# A nanobody on the aromatic face of an SH3 domain-containing protein

The surface this nanobody covers is a patch of tryptophans and tyrosines, bordered by loops that carry small residues and glutamates. It belongs to an SH3 domain-containing protein from Alcaligenes. Every structure and binding effect described here is computed rather than measured.

Target sequence: MDYLVTAPHRSEYPAPLILEKGDLLVVGDRYQGPEKWDNWIYCSTSTHAGGWVPEQIIEHLPETHTGRAMEDYSAMEMNVDKGDLVQGDRLLNGWCWCLRAQDGAQGWVPISHLSPLPSTP

Starting nanobody: DVQLVESGGGLVQPGGSLRLSCAASGFTFSSYNMGWFRQAPGKEREFIGTIDKDGGRTWYAVSEKGRFTISRDNSKNTLYLQMNSLRPEDTAVYYCARMDPSEPPSPRFYWGQGTLVTVSS

The predicted pose of the binder on its target:
């Protein structure tokens, strides 16, 4: 689905959490903020201090506070300006994984900063 | 007011060592993971490493190859970076950062003002 960016978004973390399918996770707390960003779980790995991971991609293991990534994942956020055009691939938990065809950039953008555009027939 | 003040930067010869300090105030230091980043002229900010709130775990960027050690003293509200075997490519402004995991997908950071390290003959 095509979107118009209605407000800017900037990433502050130059080394986001990146997972490959099968990576082991230390499973932490669920996000509890005023936004409608439910079901983000804070996870760390042996090589990364952590980031928020959608619960949908976490396989919880029998050991307490442990999990495994069920698919590849990136916590990369996309830098966008008001008026940008982006293509949404996946909507999870109040965020959309977007592609900007103009420069090939990809990353999460909050859905509150996006307005759907009509599909062209 | 949250403040992070880096010190200990300066001119050092290749192969030398330097210890940076970061004095923290305005928050409960022992409640936060902390990190070090750097930014060379004309480059993006680069992750060095993170230390957890009690100092029990550290996470380092692979590129550091064991030359840098992060530590903290919660009784002094101080974060440290020990840098050994310095090279000209380590020339950068070094930033202390408080890691705020308050929003998905990636943590936010509160940055210090930075301290300049120059590695040159």
């Amino acid at each position: 689905m095509d979107y118009l960016v209605t407000a800017p978004h900037r990433s502050e973390y130059p080394a986001p959490l990146i997972l490959e399918k099968g990576d082991l996770l230390v499973v932490g707390d669920r996000y509890q903020g005023p936004e409608k960003w439910d079901n983000w779980i804070y996870c760390s790995t042996s090589t990364h201090a952590g980031g928020w991971v959608p619960e949908q991609i976490i396989e919880h293991l029998p050991e307490t506070h442990t999990g495994r990534a069920m698919e590849d994942y990136s916590a990369m956020e996309m830098n966008v300006d008001k008026g940008d055009l982006v293509q949404g691939d996946r909507l999870l938990n109040g965020w959309c994984w977007c592609l900007r065809a103009q420069d090939g950039a990809q990353g999460w953008v909050p859905i509150s900063h996006l307005s759907p555009l009509p599909s062209t027939p | 007011d949250v403040q992070l003040v880096e010190s200990g930067g300066g001119l050092v010869q290749p192969g030398g060592s330097l210890r940076l300090s970061c004095a923290a105030s305005g928050f409960t230091f022992s409640s936060y993971n902390m990190g070090w980043f750097r930014q060379a002229p004309g480059k993006e900010r680069e992750f060095i490493g993170t230390i957890d709130k009690d100092g029990g775990r550290t996470w380092y960027a692979v590129s550091e190859k064991g030359r840098f050690t992060i530590s903290r003293d919660n009784s002094k509200n101080t974060l440290y970076l020990q840098m050994n075997s310095l090279r000209p490519e380590d020339t950068a402004v070094y930033y202390c950062a408080r890691m705020d995991p308050s929003e998905p997908p990636s943590p936010r950071f509160y940055w210090g003002q930075g301290t300049l390290v120059t590695v040159s003959s």

Residues are numbered sequentially along each chain, without an antibody numbering scheme. All edits are in the binder, and each mutant is compared with the baseline, the best design so far.

## CDR3 and the aromatic patch

What do p.Pro104Gly, p.Pro105Asp and p.Phe109Met together do to predicted binding? They impair it. In the baseline, binder Pro104 rests against target Tyr31, Trp37, Trp40 and Trp52. Binder Pro105 nestles among target Trp40, Ala75, Glu77, Trp95 and Trp108, while binder Phe109 meets target Tyr13. The mutant cannot be placed reliably, so its contacts are unknown. Trading rigid rings for a flexible glycine and a charged aspartate plausibly hurts, but the edits cannot be judged separately.

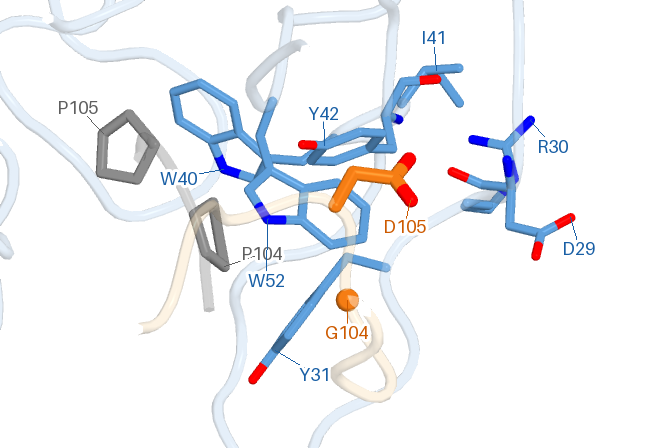
Edits p.Pro104Gly and p.Pro105Asp are overlaid on the baseline pose near target Tyr31, Trp40 and Trp52, with old side chains gray, new ones orange and target residues blue. Only one of the repeated predictions is pictured each time, with dashes for its possible hydrogen bonds; the discussion ignores those that don't recur across predictions.

Are p.Pro101Glu, p.Ser102Val and p.Pro105Tyr likely to make the binder stickier? No, it is predicted to be far less sticky. Binder Pro101 normally leans on target Tyr42, and the backbones of binder Pro101 and Pro105 both hydrogen-bond to target Trp52. Binder Ser102 only grazes the surface. No dependable arrangement emerges for the mutant; tyrosine may be too large for the proline's niche, though the other edits may contribute.

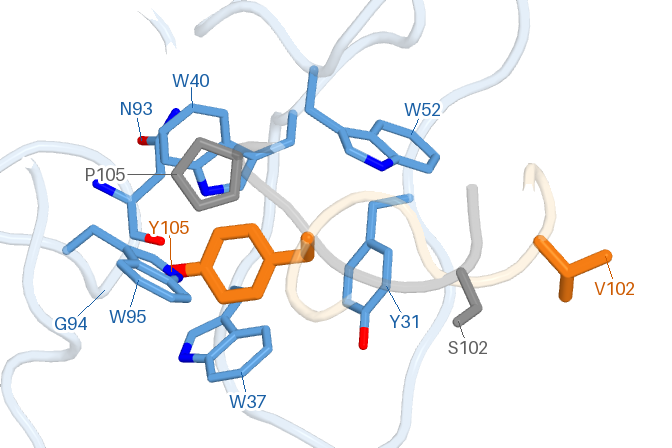
Edits p.Pro105Tyr and p.Ser102Val are overlaid on the baseline pose near target Tyr31, Trp52 and Trp95.

Does p.Pro107Arg undermine what the baseline already does well? Yes, severely, in the prediction. Binder Pro107 lies against target Tyr13, and where the arginine would settle is unclear. A long, charged chain seems a poor substitute for a compact ring that also restrains the loop.

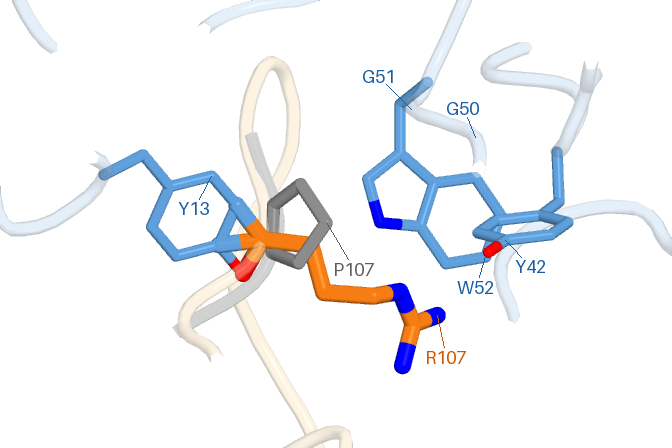
Edit p.Pro107Arg appears with target Tyr13, Tyr42 and Trp52.

True or false: p.Pro107Trp makes this a weaker binder? True, it is predicted to be much weaker. Tryptophan could in principle stack on target Tyr13 in the proline's place, yet no convincing complex results. Since a charged and an aromatic replacement both fare badly, the position probably depends on proline's small size or backbone shape.

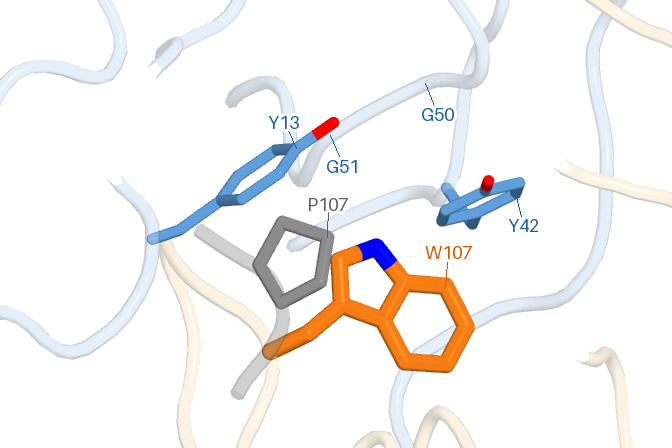
Edit p.Pro107Trp appears with target Tyr13, Tyr42 and Gly51.

Does p.Ser106Asn make the binder stickier? No, it is computed to be less sticky. Binder Ser106 touches target Tyr13, hydrogen-bonds to the backbone of target Ala75, and bonds through its own backbone to target Glu77. Asparagine's contacts are uncertain. It is also polar, but its larger amide may not fit the spacing that suits a hydroxyl.

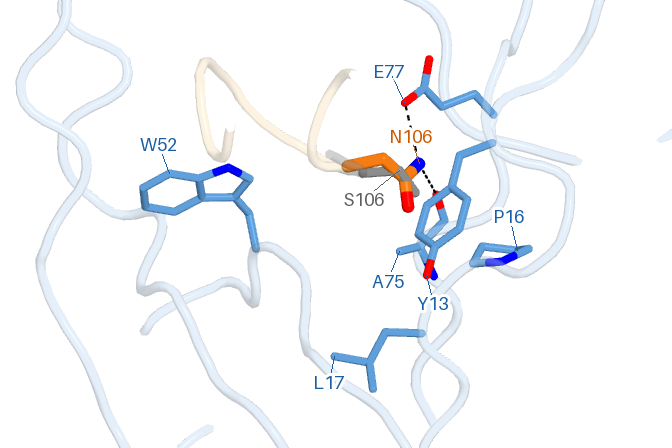
Edit p.Ser106Asn is shown beside target Tyr13, Ala75 and Glu77.

## The CDR2 edge and the CDR3 center

How does p.Trp59Gln affect predicted binding? It impairs it. In CDR2, binder Trp59 spreads over target Thr47, His48 and Ala49 and hydrogen-bonds to the backbone of target Thr45. The mutant's position is unresolved. Glutamine can donate a hydrogen bond too, but presumably cannot cover this loop as the broad indole ring does.

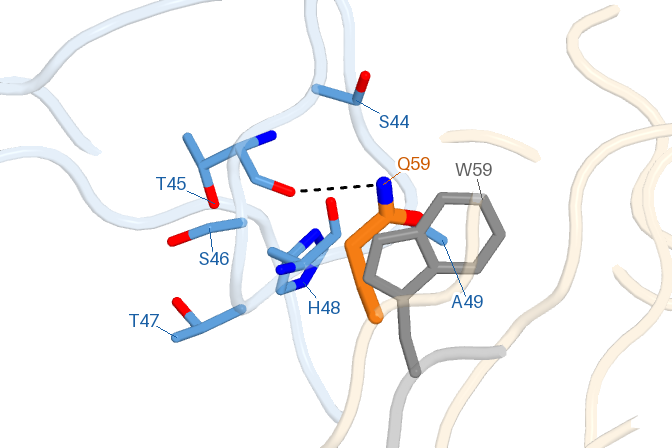
Edit p.Trp59Gln is shown with the target stretch from Ser44 to Ala49.

Are p.Arg57Ala, p.Pro101Met and p.Arg108Gly likely to tighten the binder's hold? No, a far looser hold is expected. Binder Arg57 merely brushes target Val26 and Ser44, but the other edits remove the proline resting on target Tyr42 and the arginine that forms a salt bridge with target Glu77. Either loss could matter, and there is no trustworthy mutant structure to help apportion the effect.

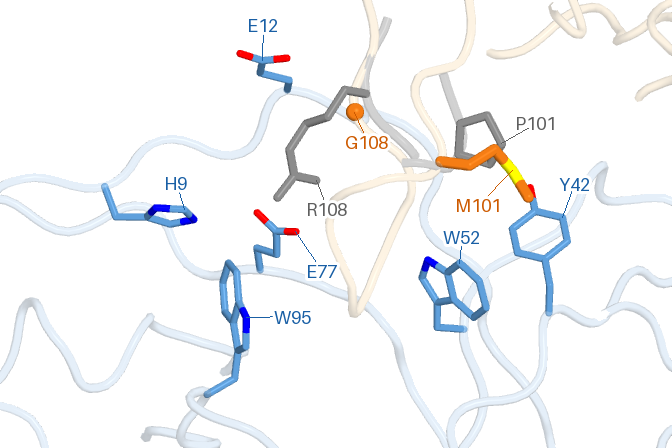
Edits p.Pro101Met and p.Arg108Gly appear with target Tyr42, Trp52 and Glu77.

Do p.Arg57Phe, p.Trp59Thr and p.Pro105His undermine the baseline's strengths? Yes, modelled binding falls sharply, and the binder finds no clear placement. The edits replace both the tryptophan covering the target loop and the proline tucked among target tryptophans. Threonine may be too small for the first job and histidine too polar or bulky for the second, although neither effect is isolated.

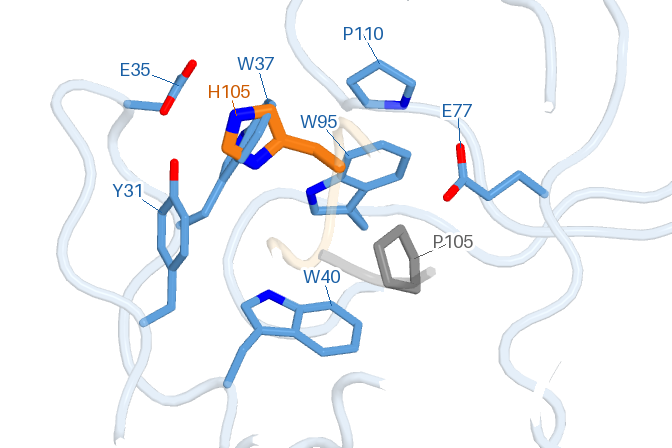
Edit p.Pro105His is overlaid on the baseline pose near target Trp40, Glu77 and Trp95.

True or false: p.Pro104Leu weakens binding? True, predicted binding weakens. Leucine keeps the position hydrophobic, but whether it retains proline's aromatic neighbors cannot be established. Greasiness alone appears insufficient, which fits proline's general ability to sit snugly against aromatic faces while fixing the backbone.

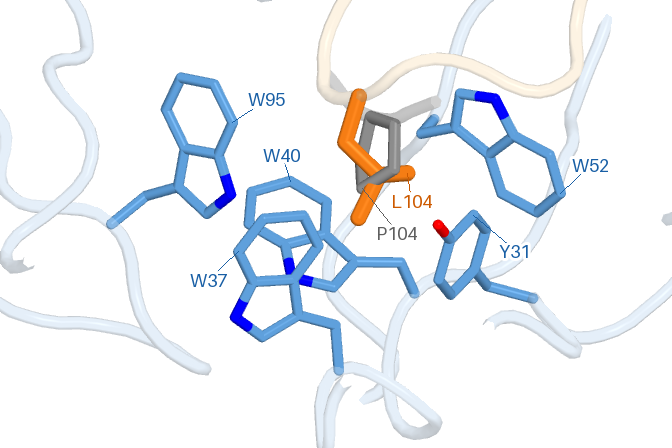
Edit p.Pro104Leu is shown among target Tyr31, Trp37, Trp40 and Trp52.

What about p.Pro104His, p.Pro107Ala and p.Arg108Lys? Together they greatly impair predicted binding, leaving the new contacts undetermined. Lysine preserves the positive charge that pairs with target Glu77, but the prolines facing the target's aromatic cluster and its Tyr13 are gone. A floppier loop is one possible explanation.

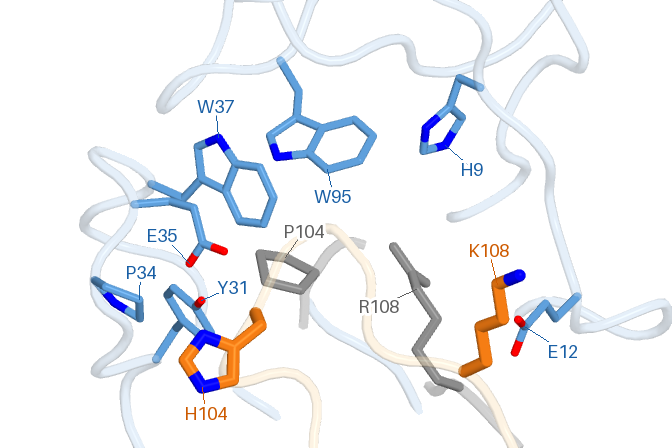
Edits p.Pro104His and p.Arg108Lys are overlaid on the baseline pose near target Glu12, Tyr31 and Trp37.

Are p.Pro101Tyr, p.Pro104Val and p.Pro105Ser likely to add stickiness? No, the computed result is far less sticky. All these prolines lie against target aromatic rings in the baseline, and the mutant has no well-defined fit. Losing them together probably costs both packing and loop shape.

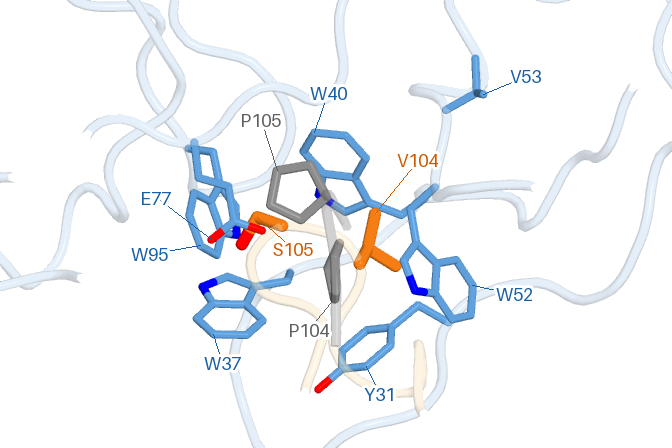
Edits p.Pro104Val and p.Pro105Ser are overlaid on the baseline pose near target Trp37, Trp40 and Trp52.

Does p.Trp59His undercut the baseline? Yes, predicted binding declines, and the histidine cannot be located with confidence. Like glutamine, it offers a hydrogen-bond donor on a smaller side chain, suggesting that tryptophan's breadth across target Thr47 to Ala49 matters. The starting design remains the baseline.

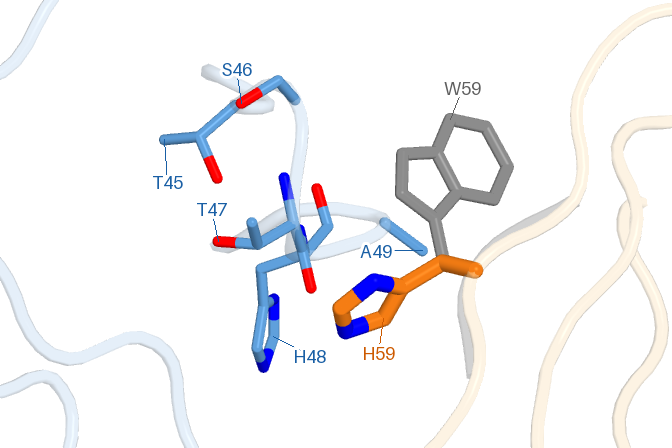
Edit p.Trp59His is overlaid on the baseline pose beside target Thr45 to Ala49.

## CDR3 between the glutamates and the aromatic rings

True or false: p.Glu103Arg makes this a weaker binder? False, it is predicted to be stronger. Binder Glu103 sits close to the like charge of target Glu35. Arginine keeps the contact with target Trp37 and the backbone hydrogen bond to target Trp52, while adding packing against target Tyr31 and a salt bridge to target Glu77. Replacing repulsion with attraction probably explains the gain.

Nearby, binder Pro107 now touches target Gly51, and binder Arg108 gains packing and a salt bridge with target Glu12. The edit is carried forward.

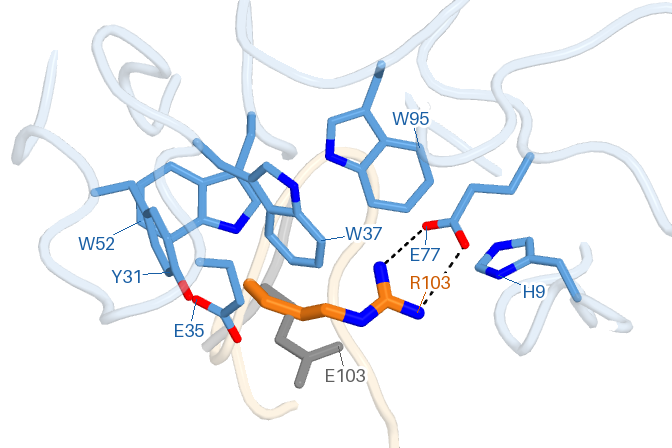
Edit p.Glu103Arg appears with target Tyr31, Glu35, Trp37 and Glu77.

Do p.Met99Glu, p.Ser102Asp and p.Phe109Met make this new baseline stickier? Yes, much stickier, by prediction. Binder position 99 switches from target Ala49 to target Tyr13, while binder Asp102, like the serine, only skims target Tyr31. Binder Met109 keeps the contact with target Tyr13 and adds packing and a backbone hydrogen bond to target Glu12. The binder's framework Trp111 also reaches target Pro14.

Some contacts disappear: binder Pro101's hydrogen bond to target Trp52, binder Pro107's contact with target Gly51, and binder Arg108's salt bridge to target Glu12. A closer fit along target Glu12 to Pro14 may outweigh these losses, but no single edit can take the credit. All three join the baseline.

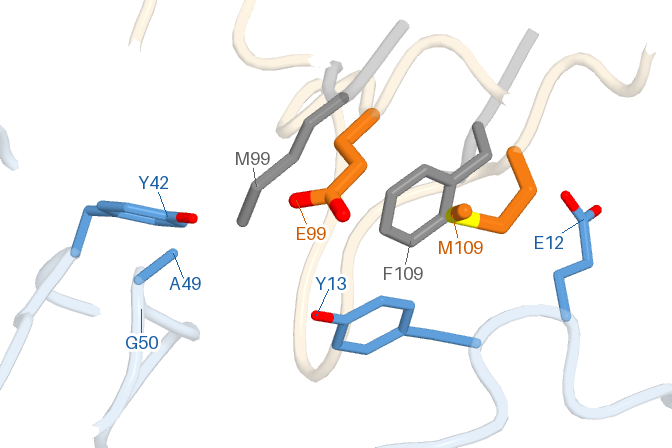
Edits p.Phe109Met and p.Met99Glu appear with target Glu12, Tyr13 and Ala49.

What does p.Pro104Phe do to predicted binding? It impairs it greatly. Phenylalanine still meets target Trp40 and Trp52, but exchanges target Tyr31 and Trp37 for target Trp95 and Trp108. Binder Glu99 loses target Tyr13, binder Arg103 loses target Trp37, and binder Pro105 loses target Trp40.

Binder Pro101 regains its hydrogen bond to target Trp52, and binder Arg103 pairs with target Glu12, evidently without compensating. The larger ring seems to displace the loop, consistent with leucine also being a poor substitute. The edit is dropped.

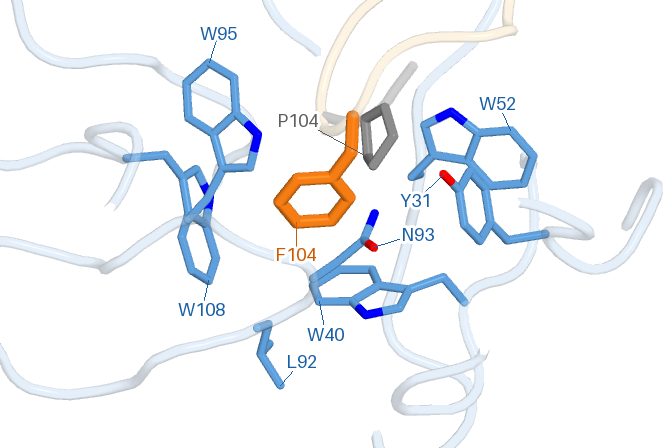
Edit p.Pro104Phe is shown among target Trp40, Trp52, Trp95 and Trp108.

## The whole interface

The best design carries p.Met99Glu, p.Ser102Asp, p.Glu103Arg and p.Phe109Met. It is predicted to bind far better than the start, with a confidently modelled interface.

Final nanobody: DVQLVESGGGLVQPGGSLRLSCAASGFTFSSYNMGWFRQAPGKEREFIGTIDKDGGRTWYAVSEKGRFTISRDNSKNTLYLQMNSLRPEDTAVYYCAREDPDRPPSPRMYWGQGTLVTVSS

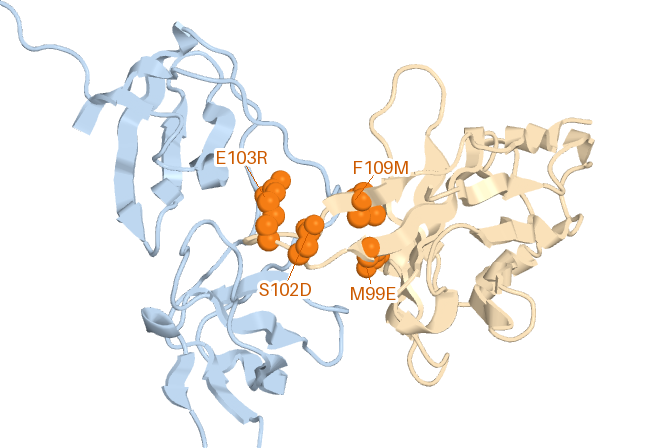
The final complex shows the target in pale blue and the binder in pale orange, with side chains that differ from the start as orange spheres.

What does this target want from a binder? The predictions favor a proline-rich CDR3, with binder Pro104 and Pro105 in the aromatic cluster, Pro107 against target Tyr13, and a small hydrogen-bonding serine at 106. Single edits support keeping binder positions 104, 106 and 107; the case for Pro101, Pro105 and Arg108 rests on contacts and combined edits.

Around that core, the predictions favor a broad tryptophan at binder position 59, a positive arginine at 103 near the target's glutamates, and Glu99, Asp102 and Met109 as a set. The binder's framework Phe37, Phe47 and Trp111 add packing along target Tyr13 to Ala15. The changes to avoid are replacing the central prolines, even with hydrophobic residues, enlarging Ser106, shrinking Trp59 and returning a negative charge to position 103.